Nanobody variants against arsenate reductase

Target, bacterial arsenate reductase: MTCGKTREFLAQKGITAKTIIDARKERFGAEAALKLTEEVSEVIAAKGKKVVRFNLAKDKPSRDDLLAVLMGPSGNLRAPTLRKGKKLLVGFEPTAYAEVLG

Starting nanobody, numbered sequentially along the chain: QVQLVESGGGLVQPGGSLRLSCAASGFTFSNYLMTWVRQAPGKGPEWIAVIDDGGRIVRTDSTKGRFTISRDNAKNTLYLQMTSLKPEDTALYYCAKLDHVFTDDYYGYRGPGTQVTVSS

In silico complex, binder last:
Amino acid sequence: MTCGKTREFLAQKGITAKTIIDARKERFGAEAALKLTEEVSEVIAAKGKKVVRFNLAKDKPSRDDLLAVLMGPSGNLRAPTLRKGKKLLVGFEPTAYAEVLG
Amino acid sequence: QVQLVESGGGLVQPGGSLRLSCAASGFTFSNYLMTWVRQAPGKGPEWIAVIDDGGRIVRTDSTKGRFTISRDNAKNTLYLQMTSLKPEDTALYYCAKLDHVFTDDYYGYRGPGTQVTVSS
């Protein structure tokens, strides 16, 4: 029963579990997405073949700057999105993933 | 409803090779990133590789380039080609469907795994 164990892990992680539950419904709207950025220090977003990076403390991106890289056409958080430590990776970009999983 | 079933594990001599398979059902396989993860006794899970829906891959340093992830979207199957196997590769190997949002502690549905044992 791998599904149950996965959800158990989410429940044990507190705030992240609530955020992940919203994402499983695939209705991870702008406010939920912005809450994820409060948990990290860096946002790394794949845009086509380019990568946009924000150091949140130094770059201090506006809400609109953040949403422009977080949100997909449906108005929901782009998939896939990975939180690893203090980094949030939005969209799949192999170089950034290799850095973070690595 | 989501099911992942790994196969191809077993006992192998050091230096040997194995090809693991992961049969997927209950979701649109071609829309999701997939991963292989391993877990040795008494250790935490360790990422092996990630593959996106279009076949782009990321390998972690844990296998030093000896393992290759691949997928066949027409057959709903994920593969791990392992070469130059070493005793430290002994672990339970499982595949996972990555949810659209995931963390290093949570990656979505996973299968029960297939045991790989590398021993002389």

All structures and effects described here are computed predictions, and none has been measured by experiment.

1. What does R56Y do in the nanobody's CDR2, where arginine lies against target F92 and hydrogen-bonds to its backbone? The change is predicted to be severely damaging. The mutant cannot be placed reliably on the target, perhaps because a rigid tyrosine cannot reproduce the flexible arginine's hydrogen bond. The starting sequence remains the working design.

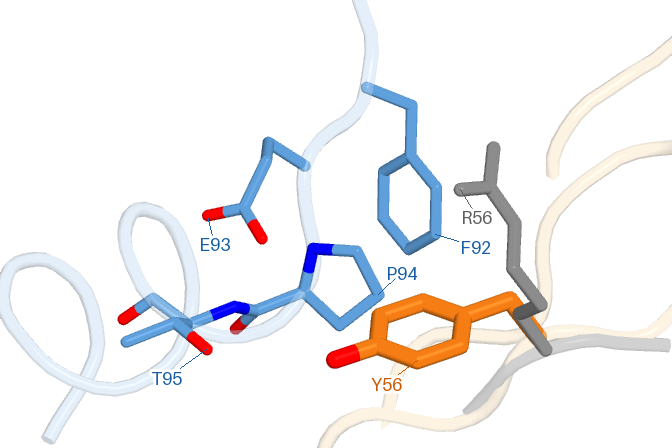
R56Y laid onto the earlier pose, with the old side chain gray, the new one orange, and target F92, E93, P94 and T95 blue. Throughout, dashed lines are the polar contacts of just the one model drawn; only those that persist from model to model count as bonds in the text.

2. How does Y106V fare in CDR3, where tyrosine touches target L10? It is predicted to be damaging and is not kept. No dependable binding arrangement emerges; valine is hydrophobic, but may be too short to reach the leucine.

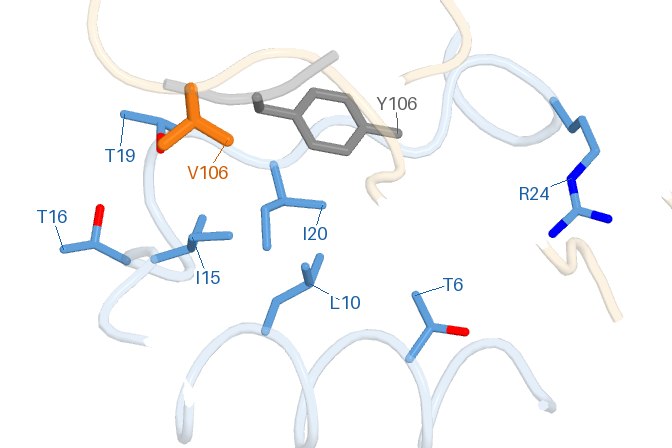
Y106V with nearby target residues, including L10 and I15.

3. What follows from V101K, which replaces a CDR3 valine resting on target T81? The prediction is a strongly damaging effect, so valine stays. The mutant's position on the target is uncertain. A long, charged lysine probably fits poorly where a compact, nonpolar side chain sat.

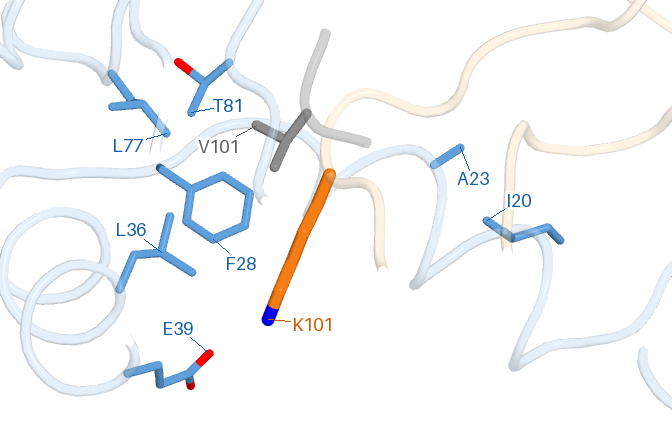
V101K among target residues including F28, L36 and T81.

4. CDR3 residue D99 forms a salt bridge with target R24, so what is the effect of D99Y? This mutant is predicted to be highly advantageous and becomes the working design. Tyrosine lies against target E8, A23 and R24 and hydrogen-bonds to E8. The nanobody also shifts: its L4 gains a backbone hydrogen bond with target T6, its Y106 and Y107 meet target A23 and F9 respectively, and its T103 eases off target R83. The broader contact apparently outweighs the lost charge pair.

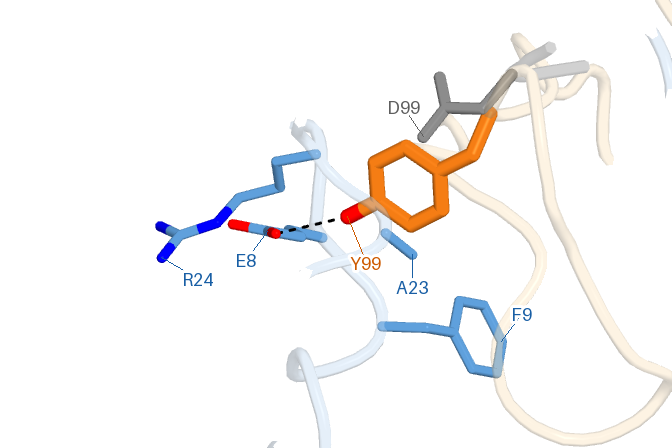
D99Y beside target E8, F9, A23 and R24.

5. What happens with D53S/Y106F, given that D53 in CDR2 has no lasting target contact and Y106 now touches target L10 and A23? The pair is predicted to be tolerated, with no clear gain, and is not carried forward. S53 also lacks a steady partner, while F106 settles against target I15. The tyrosine hydroxyl therefore seems dispensable.

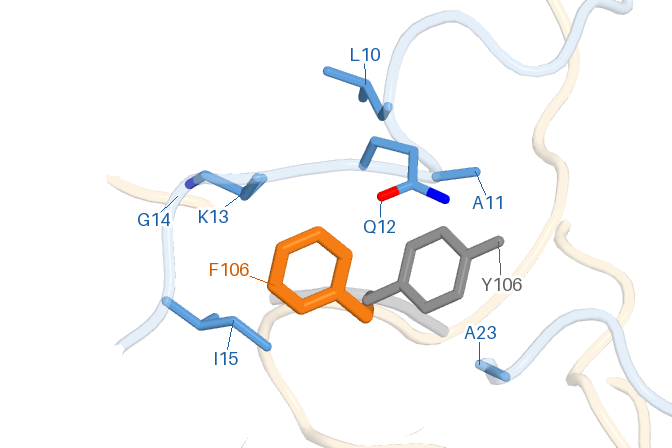
Y106F with target residues including L10, I15 and A23.

6. How does the interface respond to F102L, at a CDR3 residue that contacts target L82 and Y97 and pairs its backbone with those of target T81 and R83? The change is predicted to be very damaging, and F102 stays. No reliable complex is modelled. Leucine may fill the space less well than the flat ring, leaving the backbone pairing unsupported.

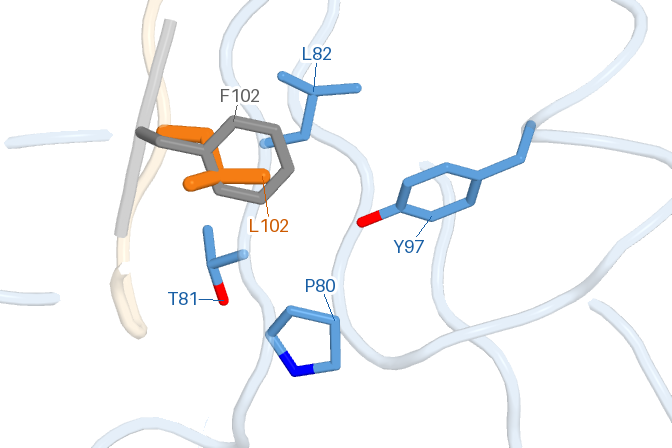
F102L beside target P80, T81, L82 and Y97.

7. What about F102H, which offers a different ring to the same target L82 and Y97? A severely damaging effect is predicted, leaving the working design as it is. Histidine keeps those contacts and the backbone pairing, and adds a hydrogen bond to Y97. The nanobody moves, however, gaining some contacts but losing its hydrogen bonds to target T6 and E8 and the contact of its T60 with target L101. Together with the leucine result, this suggests that the site prefers a side chain both aromatic and nonpolar.

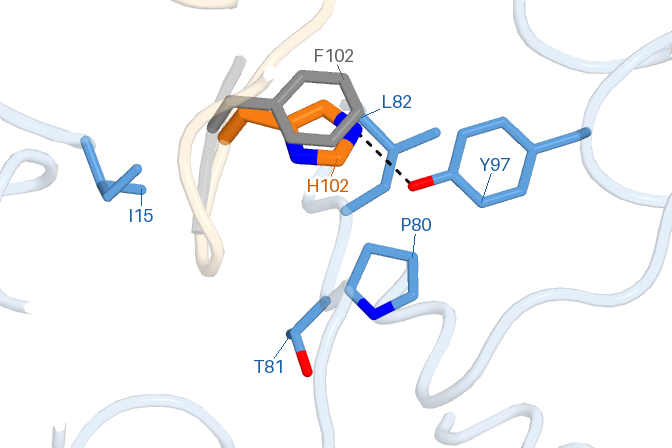
F102H with target I15, P80, T81, L82 and Y97.

8. What comes of L33T in CDR1, where leucine touches target P80 and F92? It is predicted to be advantageous and joins D99Y in the working design. Threonine keeps only the P80 contact, but nanobody H100 gains a hydrogen bond to the backbone of target E26, and nanobody F102 now presses against target T81. The smaller residue may give CDR3 room to settle.

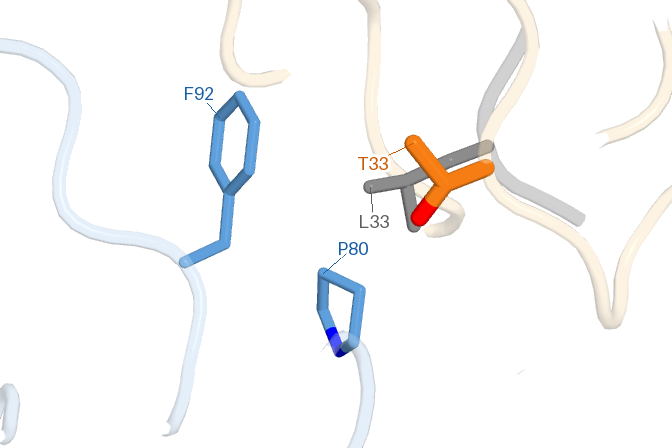
L33T beside target P80 and F92.

9. With T33 in place, what does Y99D do by exchanging the ring on target A23 and R24 for the original aspartate? The reversal is predicted to be strongly damaging, so tyrosine is retained. The nanobody shifts, and D99 only grazes target P80 without recovering its salt bridge. This supports the idea that the ring's broad surface matters more here than a negative charge.

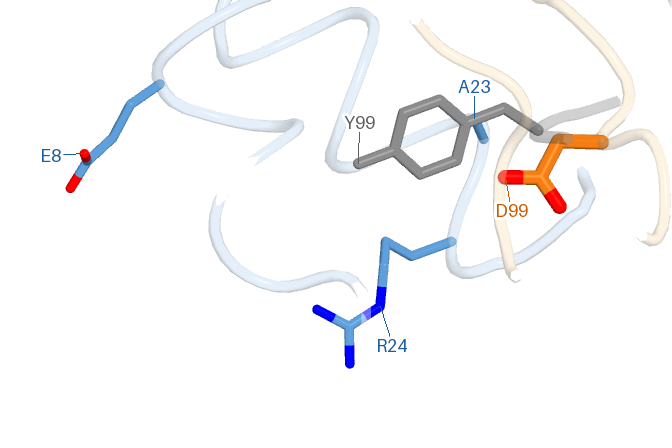
Y99D with target E8, A23 and R24.

10. How does H100M fare, when this CDR3 histidine touches target E26 and A79 and hydrogen-bonds to the backbones of E26 and T81? The mutant is predicted to be damaging and is set aside. Methionine preserves the packing and the backbone pairing with T81, but its side chain cannot donate a hydrogen bond to E26. That missing bond is the likely cost.

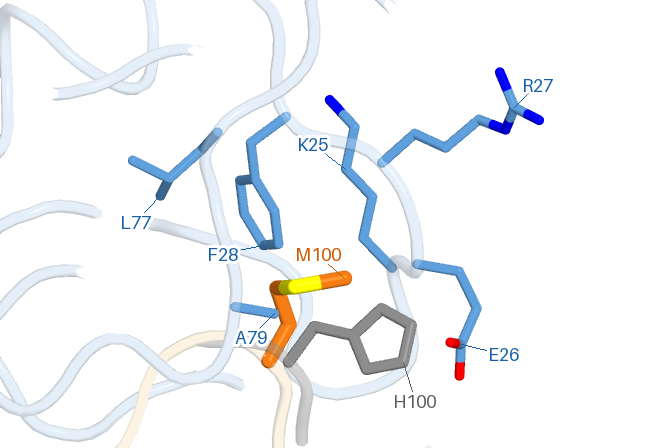
H100M among target residues including E26, F28, L77 and A79.

11. What is the effect of G108M, at a CDR3 glycine with no steady partner on the target? It is predicted to be highly damaging, and glycine stays. Methionine finds no partner either, yet the nanobody repositions. Its framework W47 and T60 gain contacts, while its D52 and R56 lose packing against target F92 and its V58 leaves target Y97. Local contacts do not explain this; glycine may permit a loop shape that methionine disturbs.

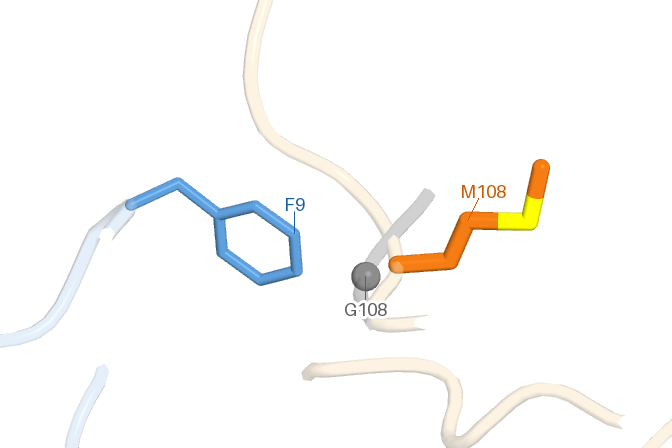
G108M near target F9, with the old nanobody laid onto the new pose.

12. What happens when R56E/Y99D puts acids in place of the arginine on target F92 and the tyrosine on target A23 and R24? Together they are predicted to be severely damaging, and neither is kept. The mutant has no well-defined placement. Since Y99D is very costly alone, the share due to R56E cannot be judged.

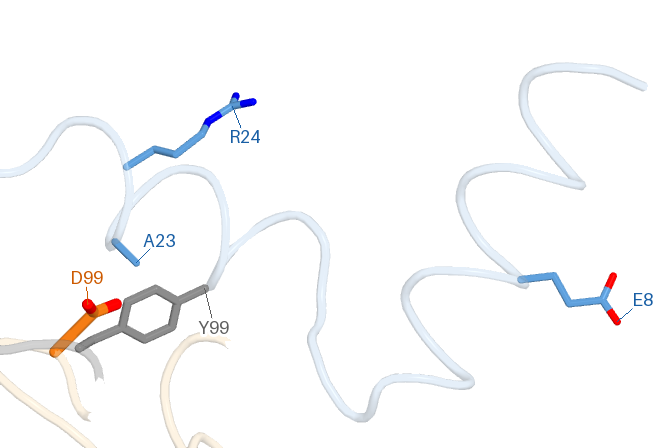
The Y99D change of the pair, beside target E8, A23 and R24.

13. How does I57L/Y106L compare, where I57 in CDR2 just brushes target F92 and P94, and Y106 rests on target A23? The pair is predicted to be tolerated, about level with the working design, which stays unchanged. L57 remains marginal, L106 reaches target L10, I15 and A23, and nanobody V58 loses target Y97. Position 106 seems not to need a ring, provided its hydrophobic side chain reaches farther than valine.

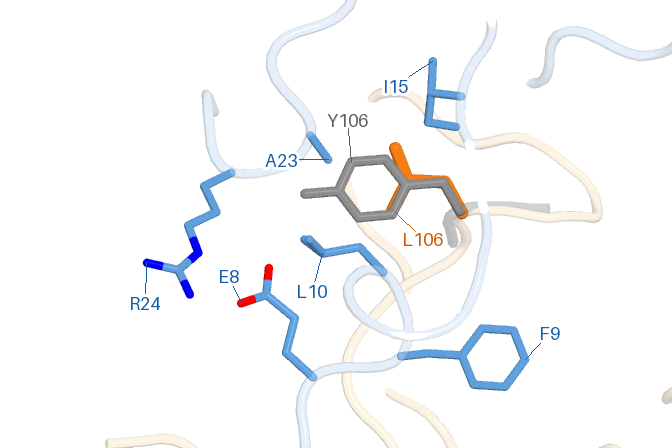
Y106L with target residues including L10, I15 and A23.

14. What does T103I do at a CDR3 threonine in only glancing contact with target L82 and R83? A strongly damaging result is predicted, so threonine remains. Isoleucine lies against target I15 and R83, and the nanobody shifts. Its D104 gains hydrogen bonds to the target backbone at R83 and G85 but loses the salt bridge to K84, and its H100 loses the bond to target E26. The added contacts apparently fail to repay those losses.

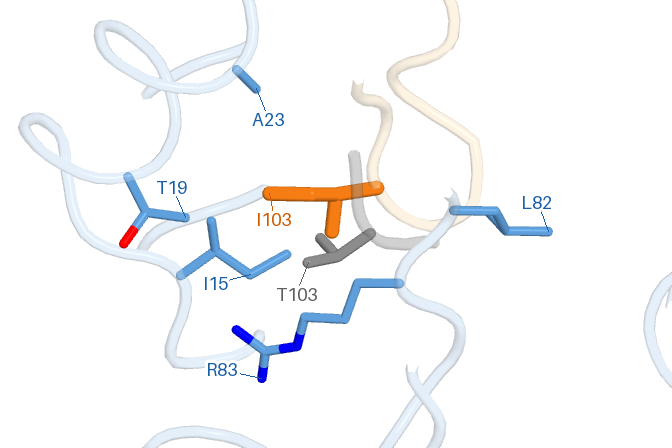
T103I beside target I15, T19, A23, L82 and R83.

15. What results from Y99W/F102L, which enlarges the ring on target A23 and R24 and removes the one on target P80, T81, L82 and Y97? The combination is predicted to be very damaging and is dropped. Its contacts cannot be assigned reliably. F102L could account for the result alone, so this says little about tryptophan at 99.

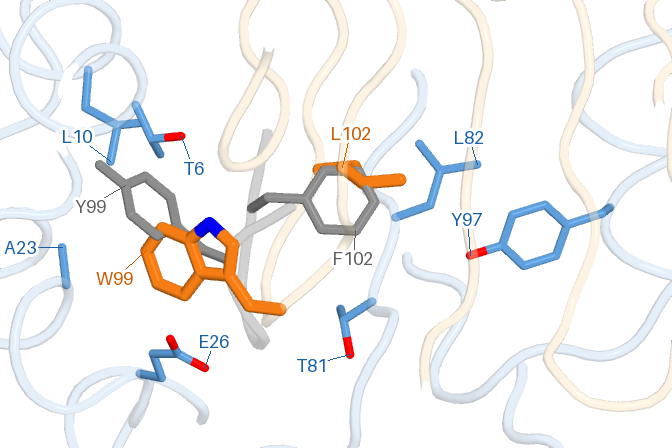
Y99W/F102L with target residues including A23, T81, L82 and Y97.

16. How does V58W/Y106F fare, where V58 in CDR2 touches target F92, P94, Y97 and A98, and Y106 touches target A23? The pair is predicted to be advantageous, and both changes enter the working design. W58 keeps F92, Y97 and A98, trades P94 for L101, and hydrogen-bonds to the backbone of target G102, while F106 meets target L10. As the nanobody shifts, its D61 loses a backbone hydrogen bond with G102 and its Y99 leaves target R24. Tryptophan's broad ring and NH group plausibly suit this patch, but neither change is tested alone, so the credit belongs to the pair.

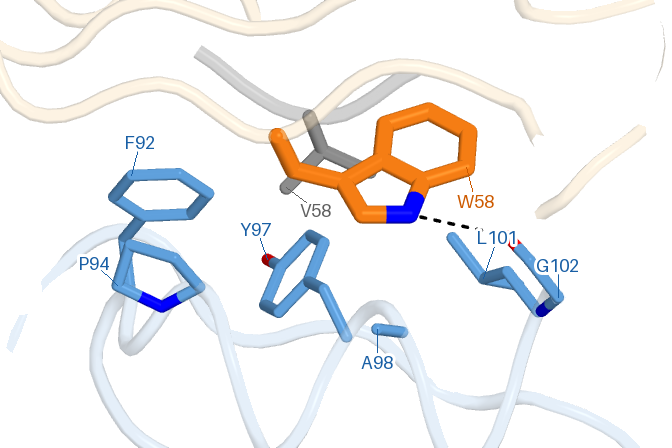
V58W with target F92, P94, Y97, A98, L101 and G102.

The best design overall carries L33T/V58W/D99Y/Y106F. It is predicted to be far better than the start, and its interface is modelled with confidence.

Its sequence: QVQLVESGGGLVQPGGSLRLSCAASGFTFSNYTMTWVRQAPGKGPEWIAVIDDGGRIWRTDSTKGRFTISRDNAKNTLYLQMTSLKPEDTALYYCAKLYHVFTDDFYGYRGPGTQVTVSS

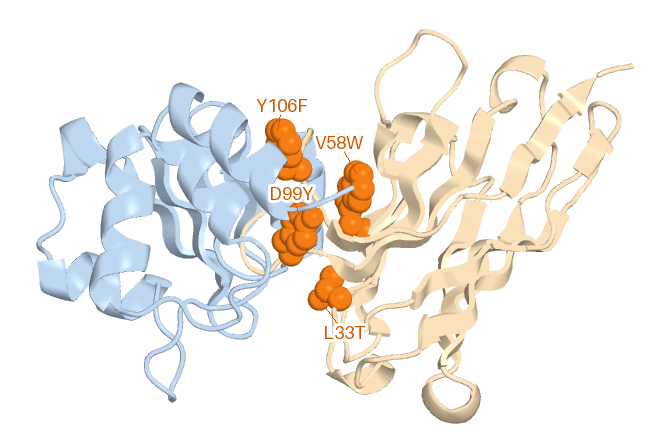
The whole final complex, with the target pale blue, the nanobody pale orange, and side chains that differ from the start as orange spheres.

Against this target, the predictions favor a CDR3 that pairs its backbone with target T81 and R83. They prefer phenylalanine at binder position 102, against target L82 and Y97; histidine at 100, able to hydrogen-bond to the backbone of target E26; compact, nonpolar valine at 101; and tyrosine at 99, against target A23. Position 106 appears to accept several large hydrophobic side chains. The best design also has salt bridges from its K97 and D104 to target E26 and K84, though neither position is varied.

Outside CDR3, the predictions favor arginine at 56 to reach the backbone of target F92, and the smaller threonine over leucine at 33, beside target P80. Tryptophan at 58, along the target helix bearing Y97, A98 and L101, is favored in combination with binder F106.

They argue against tyrosine at 56, aspartate at 99, methionine at 100, lysine at 101, leucine or histidine at 102, and valine at 106. They also favor keeping binder T103 and G108: these make little contact themselves, but the bulkier replacements tried there displace the nanobody at a large predicted cost.